Recognition of bacterial ribosomal protein L30 by an antibody Fv

A β-sheet surface rich in threonine and charged residues poses an awkward problem for a binder. Polar groups must trade water for suitable partners, while nonpolar contact has to be found among methyl groups and the stems of long side chains. The bacterial 50S ribosomal protein L30 presented such a site, made of strands and their adjoining loops.

Target sequence: MANTAGSRVLRITLKRSGIGCPRYQRETLRGLGLTRLGKTTTRHDSPSLQGRLRTVRHLIEVCEHES

Starting Fv: VH: EVKLVESEGGLVQPGSSMKFSCTASGFTSSKYWMAWVRQVPGKGLEWVANINSDGNIKDYLDSLKSRFIISRDNAKNILYLQMSSLKSEDTATYYCARVGVSLVFDYWGQGTTLTVSS VL: DIVMTQSQKFMSTSVGDRVSVTCKASQNIENFLAWYQQKPGQSPKALIYSASTRFSGVPDRFTGSGSGTDFTLTINNVQSEDLAYFCQQSLDTPLTFGGGTKLEIK

Backbone model:
Amino acid sequence: MANTAGSRVLRITLKRSGIGCPRYQRETLRGLGLTRLGKTTTRHDSPSLQGRLRTVRHLIEVCEHES
Amino acid sequence: EVKLVESEGGLVQPGSSMKFSCTASGFTSSKYWMAWVRQVPGKGLEWVANINSDGNIKDYLDSLKSRFIISRDNAKNILYLQMSSLKSEDTATYYCARVGVSLVFDYWGQGTTLTVSS
Amino acid sequence: DIVMTQSQKFMSTSVGDRVSVTCKASQNIENFLAWYQQKPGQSPKALIYSASTRFSGVPDRFTGSGSGTDFTLTINNVQSEDLAYFCQQSLDTPLTFGGGTKLEIK
Repeated sequence: MANTAGSRVLRITLKRSGIGCPRYQRETLRGLGLTRLGKTTTRHDSPSLQGRLRTVRHLIEVCEHES
Repeated sequence: EVKLVESEGGLVQPGSSMKFSCTASGFTSSKYWMAWVRQVPGKGLEWVANINSDGNIKDYLDSLKSRFIISRDNAKNILYLQMSSLKSEDTATYYCARVGVSLVFDYWGQGTTLTVSS
Repeated sequence: DIVMTQSQKFMSTSVGDRVSVTCKASQNIENFLAWYQQKPGQSPKALIYSASTRFSGVPDRFTGSGSGTDFTLTINNVQSEDLAYFCQQSLDTPLTFGGGTKLEIK
């Protein structure tokens, strides 16, 4: 899939520690670069990203646009 | 129009504390992340801290996190930076900034100068 | 931390010229890069985000390009008020800036 038209930016922030979470959730956070509370990263939205976000949705804050 | 106005700066001695405020107008500030960014005279810009819309998530430059506290009062549209144990290397112009989703600072205040000198 | 390098600290130019300001990231930041302008005695002003997208009200004489680690701000028709430019990576915190490039206008 090479279509990048309309890809939006998501801002992703770690709001809760991964301590005590299953290994796959902690590894998902590491893959997103969310290594400390308040750490914030930007990513281009994709189905792959959305899958990773769902895995850790209880630990993160996602912002899709300013209104 | 979007407007960000920092409180008056000052000259302080090392070890002192100081608090800056920034009054936001022309937008619904409670819907936006806000930040402090500083500029050392003759040097580049340095991000200090972000605070999210609700004020419950904060992130800091690692070297500052033990001495600086960012906070906000959304009822008054004011952003704060509390600075303690100030050092000469904290001498800079401090800017209040609005943070977009892309982690870019789309509006900046006029800046306020802190001088830490013995 | 992601280090942003602007290797040219000063550039001499004249009104009406075309100049290119470069910025290099210490790691791949995709297109998560912004450009700011700062005039003497003023705060920074946002010009470009996402490497090439101009903020509203920014003249089209400012053009951003690049991705990955190497980025360029091209300024056409340099004005007498075009003085300093900074890049900033917007991929993740800590957010980091280049050291700046100052245009010296003849």

None of these binders was made or assayed; all structures and binding outcomes were computed. Binder residues carry the prefix VH or VL and are numbered sequentially along each chain, while residues without a prefix belong to the target.

In the starting model, the VH loops lay over Arg11, Thr13, Lys15 and the target's C-terminal segment, and CDR-L3 formed main-chain hydrogen bonds along Thr40 to Thr42. Each variant was built on the running best and compared with it.

1. The first variant carried VH Asn56Asp/VH Gly100Met, and the predicted outcome for binding was an improvement. In CDR-H3, VH Met100 kept the glycine's main-chain hydrogen bond to Arg11 and added contact with Glu66. In CDR-H2, VH Asp56 grazed Lys15, where the asparagine had lacked a steady partner. Added surface and complementary charge could each have contributed. Both substitutions were carried forward.

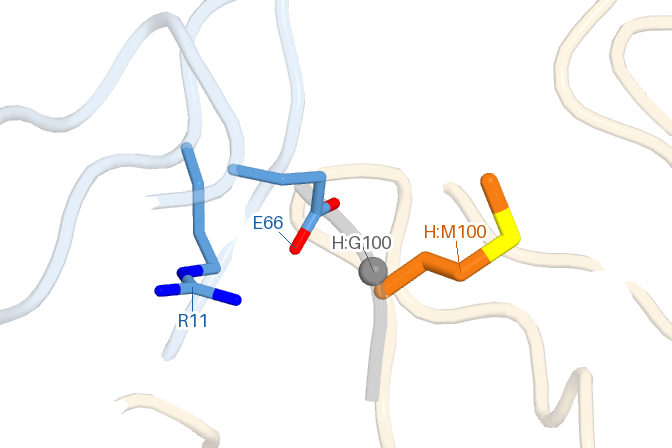
VH Gly100Met beside Arg11 and Glu66, with the old side chain in gray, the new one in orange and target residues in blue. These views use one predicted model apiece and draw its polar contacts as dashes; the text follows the consensus of the predictions, so the two can differ.

2. The VH Asp59Val/VL Leu91Glu change seemed, in the model, to hurt binding. Valine at this CDR-H2 position still touched Gly38 but could not form the aspartate's salt bridge to Arg36, which passed to VH Asp62. In CDR-L3, VL Glu91 kept the main-chain pairing with Thr42 but lost the leucine backbone's other hydrogen bonds to Thr41 and Thr42. Either loss may have mattered, and the variant was dropped.

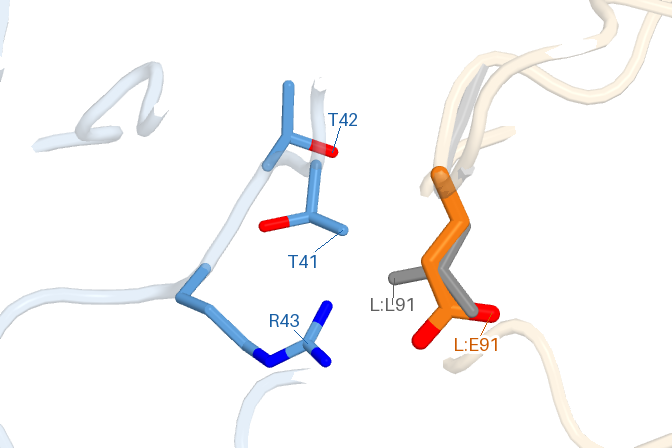
VL Leu91Glu with Thr41, Thr42 and Arg43.

3. Predicted binding after VH Lys31Ile/VL Leu91Ala was worse than that of the running best. VH Lys31, in CDR-H1, had rested against the terminal Ser67 and hydrogen-bonded to it through its backbone; isoleucine made no lasting contact. VL Ala91 preserved the leucine's hydrogen bonds. The visible loss was therefore at Ser67, although the smaller alanine may also have supported its loop less well.

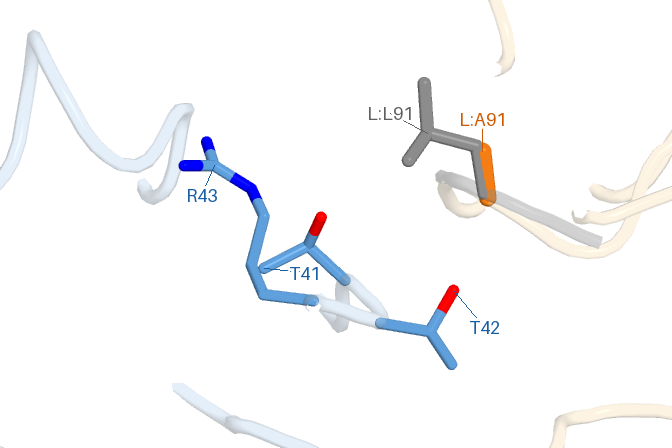
VL Leu91Ala with Thr41, Thr42 and Arg43.

4. For the VH Val101Thr/VL Phe32Trp variant, the computed strength of binding shrank sharply. VH Val101 had nestled among Arg11, Cys63, His65 and Glu66. Threonine, similar in shape but polar, kept the Cys63 contact and hydrogen-bonded to the His65 backbone, while losing Arg11 and Glu66. In CDR-L1, VL Trp32 met the same residues as phenylalanine: Val9, Thr42, Arg43 and His44. Poorer CDR-H3 packing was a plausible cause, though the larger ring could not be excluded.

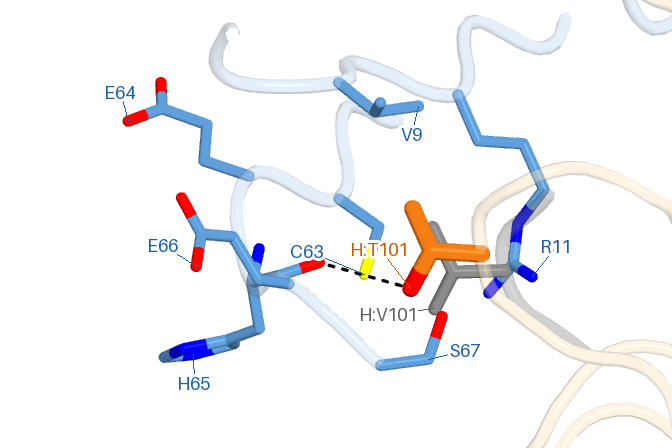
VH Val101Thr amid Arg11, Cys63, His65, Glu66 and neighboring target residues.

5. With VH Ser102Thr/VH Phe105Leu, modelled binding improved relative to the running best. VH Ser102 had only brushed Thr42 and Glu66, whereas threonine, with its extra methyl group, settled against His65. Neither residue at VH 105 had steady contact with the target, so any effect there was presumably indirect. The gain came despite the loss of backbone hydrogen bonds from VH Met100 to Arg11 and from VH Val101 to Glu66, and of VH Lys31 packing against Ser67. Both substitutions were retained.

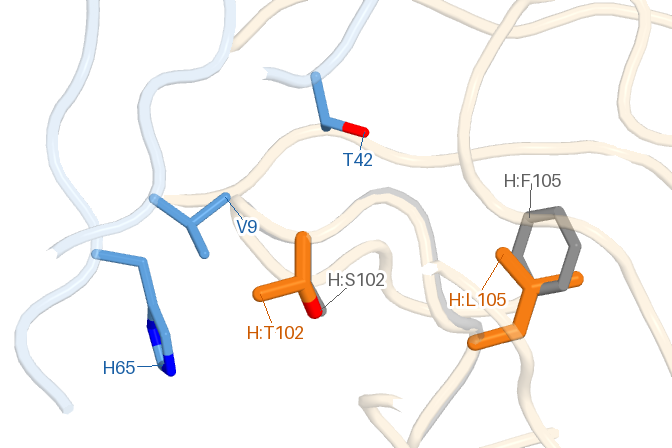
VH Ser102Thr/VH Phe105Leu, shown with Val9, Thr42 and His65.

6. Against the running best, VH Asp59Tyr/VH Val101His was predicted to leave binding about unchanged. VH Tyr59 lay against Gly38 and Lys39, and Arg36 again paired with VH Asp62. VH His101 kept the valine's contacts, reached Glu66 and hydrogen-bonded to the Val9 backbone. These gains may have offset the loss of the original salt bridge, or both substitutions may have been nearly neutral. Neither was adopted.

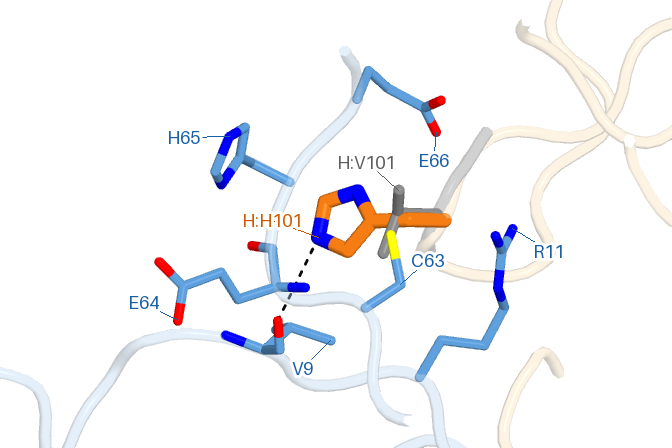
VH Val101His with Val9, Arg11, Cys63, His65 and Glu66.

7. The next variant introduced VH Ile57Asn/VL Asp92Asn, and the predicted outcome was a steep decline. VH Ile57, in CDR-H2, had supplied nonpolar surface to Thr13 and Lys15, which asparagine only skimmed. Neutralizing VL Asp92, in CDR-L3, removed its salt bridge to Lys39 and its hydrogen bond to Thr41. New ion pairs, VH Asp56 with Lys15 and VH Asp62 with Arg36, evidently did not compensate.

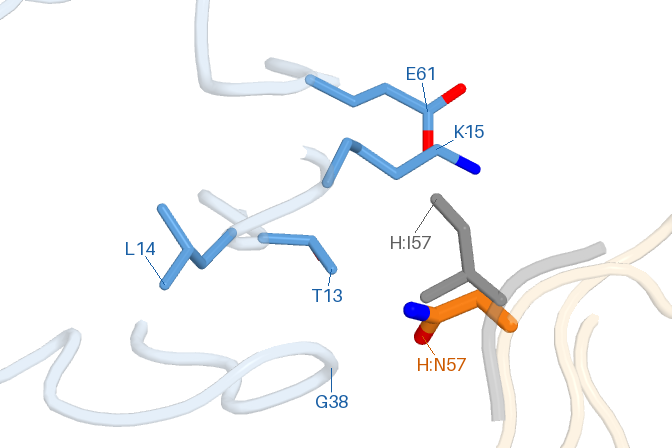
VH Ile57Asn with Thr13, Lys15 and neighboring target residues.

8. The VL Phe32Tyr/VL Leu91Arg change appeared to hurt predicted binding severely. VL Tyr32 gained a hydrogen bond to the His44 backbone but gave up Val9. VL Arg91 maintained the main-chain bonds while pressing a positive charge against Arg43, and the neighboring VL Asp92 lost its bridge to Lys39. Repulsion from this basic stretch of the target probably contributed.

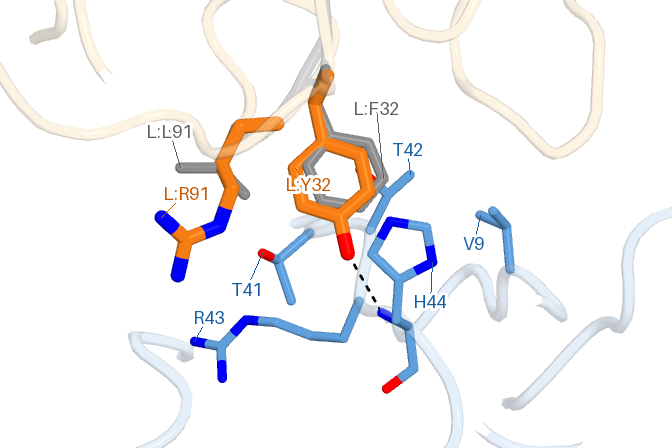
VL Phe32Tyr/VL Leu91Arg with Val9, Thr42, Arg43 and His44.

9. After VH Asp59Ser/VL Asn31Tyr, computed binding was far worse than that of the running best. The amide of VL Asn31, in CDR-L1, had hydrogen-bonded to His44; the bulkier tyrosine made only glancing contact with His44 and Val9. VH Ser59 surrendered Arg36 to VH Asp62 and scarcely reached Gly38. The bridge from VL Asp92 to Lys39 also disappeared, so the cost may have been spread over several polar interactions.

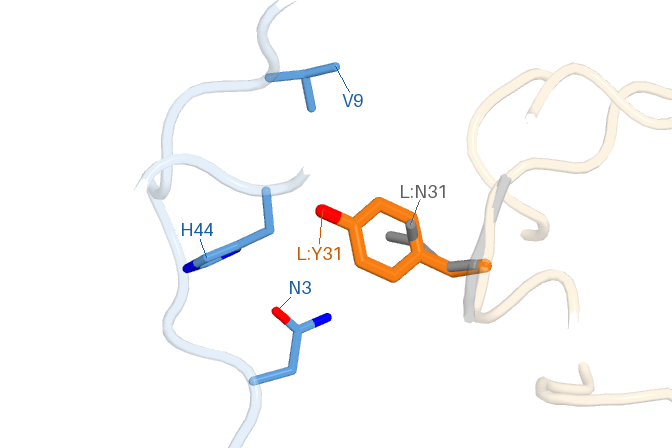
VL Asn31Tyr with Asn3, Val9 and His44.

10. For VL Leu91Thr/VL Thr93Trp, the predicted strength of binding fell greatly. VL Thr91 remained hydrogen-bonded to Thr41 and Thr42. VL Trp93 kept the main-chain pairing with Thr40, leaned on that residue and gained a backbone bond to Lys39, but it lacked the hydroxyl that had engaged the Thr40 backbone. VH Asp59 also lost contact with Gly38. A large indole may have fitted poorly where a small hydrogen-bonding side chain had served the strand.

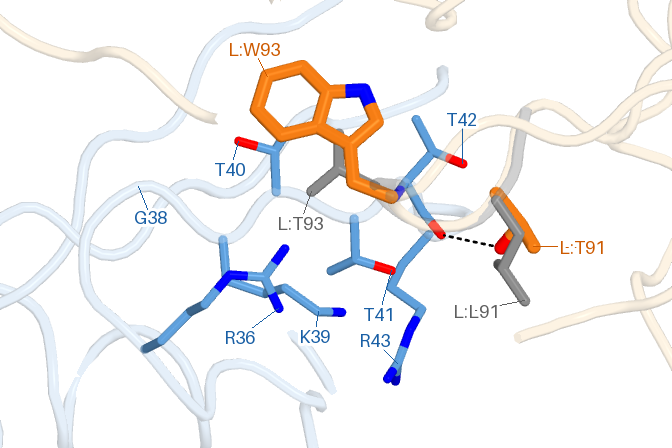
VL Leu91Thr/VL Thr93Trp along the target segment from Gly38 to Arg43, with Arg36.

11. With VH Asp59Thr/VH Leu103Lys, modelled binding deteriorated markedly. VH Leu103, in CDR-H3, had covered Arg11, Thr40 and Thr42. Lysine still touched Thr40 and hydrogen-bonded to Thr42, but lost Arg11, and its charge was probably ill suited to a spot near that arginine. VH Thr59 exchanged the Arg36 salt bridge for a hydrogen bond to the Gly38 backbone, and VL Asp92 again lost Lys39.

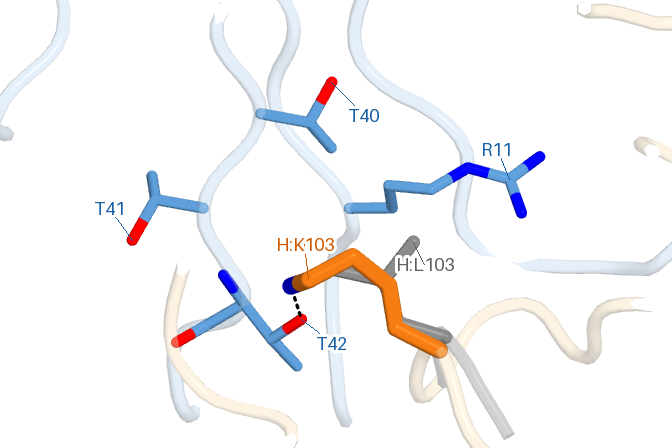
VH Leu103Lys with Arg11, Thr40, Thr41 and Thr42.

12. VH Asp59Pro/VH Thr102Val was predicted to make the Fv a poorer binder than the running best. Valine kept the threonine's contact with His65 and added Val9. Proline, however, offered no charge to Arg36 and little contact with Gly38, and the bridge from VL Asp92 to Lys39 was lost. The contacts pointed more toward the proline, although the two effects were not separated.

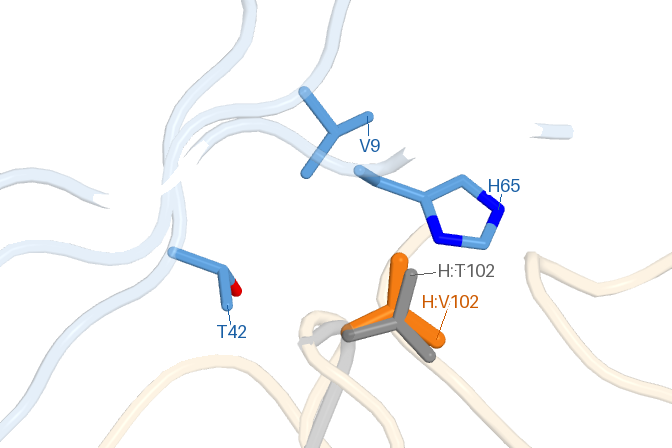
VH Thr102Val with Val9, Thr42 and His65.

13. The substitutions VH Leu103Thr/VL Tyr49Phe were made next, and the predicted outcome was a decline. The shorter VH Thr103 retained Arg11 but no longer reached Thr40 or Thr42, and VH Trp33 also lost Thr40. In the framework, VL Phe49 made firmer contact with His65 than tyrosine had. Together with variant 11, this suggested that leucine's reach and nonpolar character were both useful at VH 103.

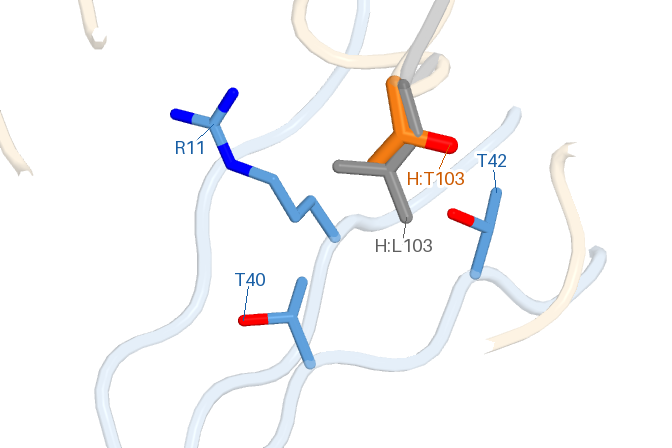
VH Leu103Thr with Arg11, Thr40 and Thr42.

14. In the model, VH Met100Gly/VH Thr102Val seemed to hurt binding badly. Glycine restored the backbone hydrogen bond to Arg11, and VH Val102 touched Val9 instead of His65. Meanwhile VH Val101 lost Arg11 and VH Leu103 lost Thr42. The methionine had touched the target only lightly, but the valine had accompanied a milder decline in variant 12. This hinted that VH Met100 helped shape CDR-H3, which glycine would leave more flexible.

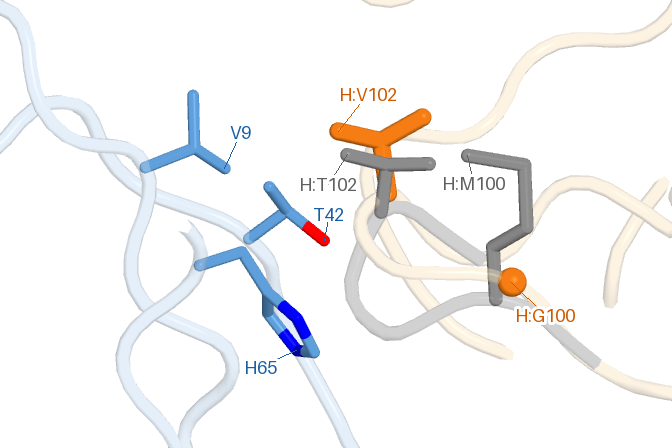
VH Met100Gly/VH Thr102Val, shown with Val9, Thr42 and His65.

15. Predicted binding after VH Trp33Met/VL Phe32Leu was better than that of the running best. VH Met33, in CDR-H1, kept Arg11 but relinquished the tryptophan's contacts with Thr13 and Thr40. Of the phenylalanine's partners, VL Leu32 kept only Val9. Elsewhere, VH Lys31 and VH Tyr32 closed against Ser67. The smaller side chains may have let the Fv seat differently, but the contacts did not readily explain the gain. Both substitutions were carried forward.

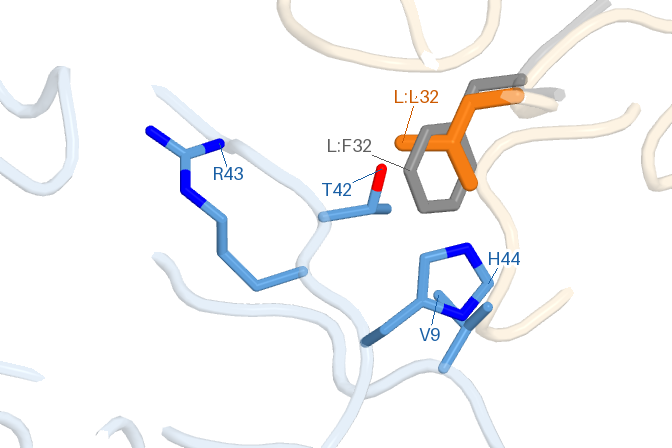
VL Phe32Leu with Val9, Thr42, Arg43 and His44.

16. For VH Asp59Asn/VL Leu32Ile, the computed strength of binding shrank. VH Asn59 hydrogen-bonded to the Gly38 backbone and left Arg36 to VH Asp62. The β-branched VL Ile32 touched His44 instead of Val9, which VH Thr102 also lost, and VL Asp92 switched its salt bridge from Lys39 to Arg43. Uncovering Val9 and rearranging the ion pairs were both plausible costs. The variant was not kept.

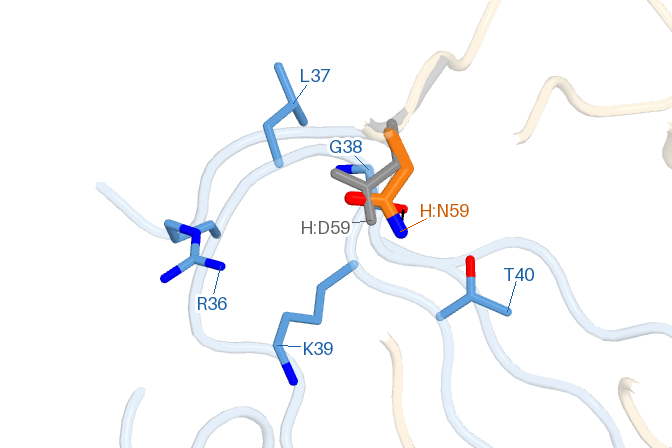
VH Asp59Asn with Arg36, Gly38, Lys39 and adjacent target residues.

The best design overall was variant 15, which combined VH Trp33Met/Asn56Asp/Gly100Met/Ser102Thr/Phe105Leu with VL Phe32Leu. It was predicted to bind far better than the starting Fv, and its interface was modelled with confidence.

Final Fv: VH: EVKLVESEGGLVQPGSSMKFSCTASGFTSSKYMMAWVRQVPGKGLEWVANINSDGDIKDYLDSLKSRFIISRDNAKNILYLQMSSLKSEDTATYYCARVMVTLVLDYWGQGTTLTVSS VL: DIVMTQSQKFMSTSVGDRVSVTCKASQNIENLLAWYQQKPGQSPKALIYSASTRFSGVPDRFTGSGSGTDFTLTINNVQSEDLAYFCQQSLDTPLTFGGGTKLEIK

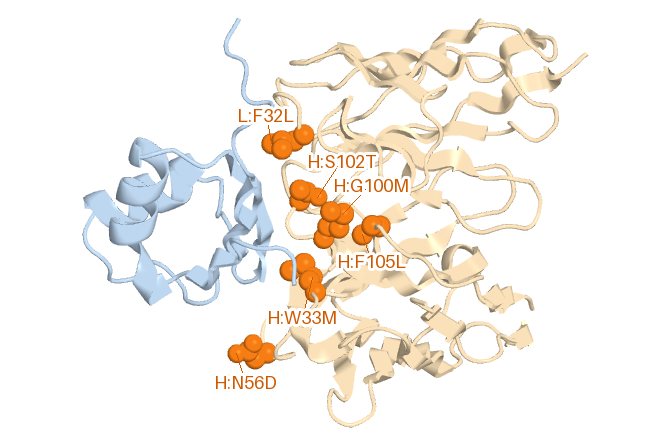
The final complex, with the target in pale blue, the binder in pale orange and side chains that differ from the start as orange spheres.

Because substitutions came in pairs, preferences at single positions remained inferences. The predictions favored a CDR-L3 paired through its main chain with Thr40 and Thr42, with leucine at VL 91 and a small hydroxyl side chain at VL 93. Around it they favored an amide at VL 31 for His44, and carboxylates at VL 92 for Lys39 and VH 59 for Arg36. Every variant that lost the Lys39 bridge fared worse, whereas the aspartate at VH 59 was replaced once without net cost, by tyrosine alongside histidine at VH 101.

For packing, the predictions favored moderately sized, largely nonpolar side chains: VH Leu103 across Arg11, Thr40 and Thr42; VH Ile57 against Thr13 and Lys15; VH Met33 at Arg11; VH Met100 and VH Val101 along the C-terminal segment; and VH Thr102 and VL Leu32 over Val9. They disfavored variants with positive charge near Arg11 or Arg43, tyrosine or tryptophan at VL 31, 32 or 93, glycine at VH 100, or short polar residues in place of the aliphatic ones at VH 57, 101 and 103.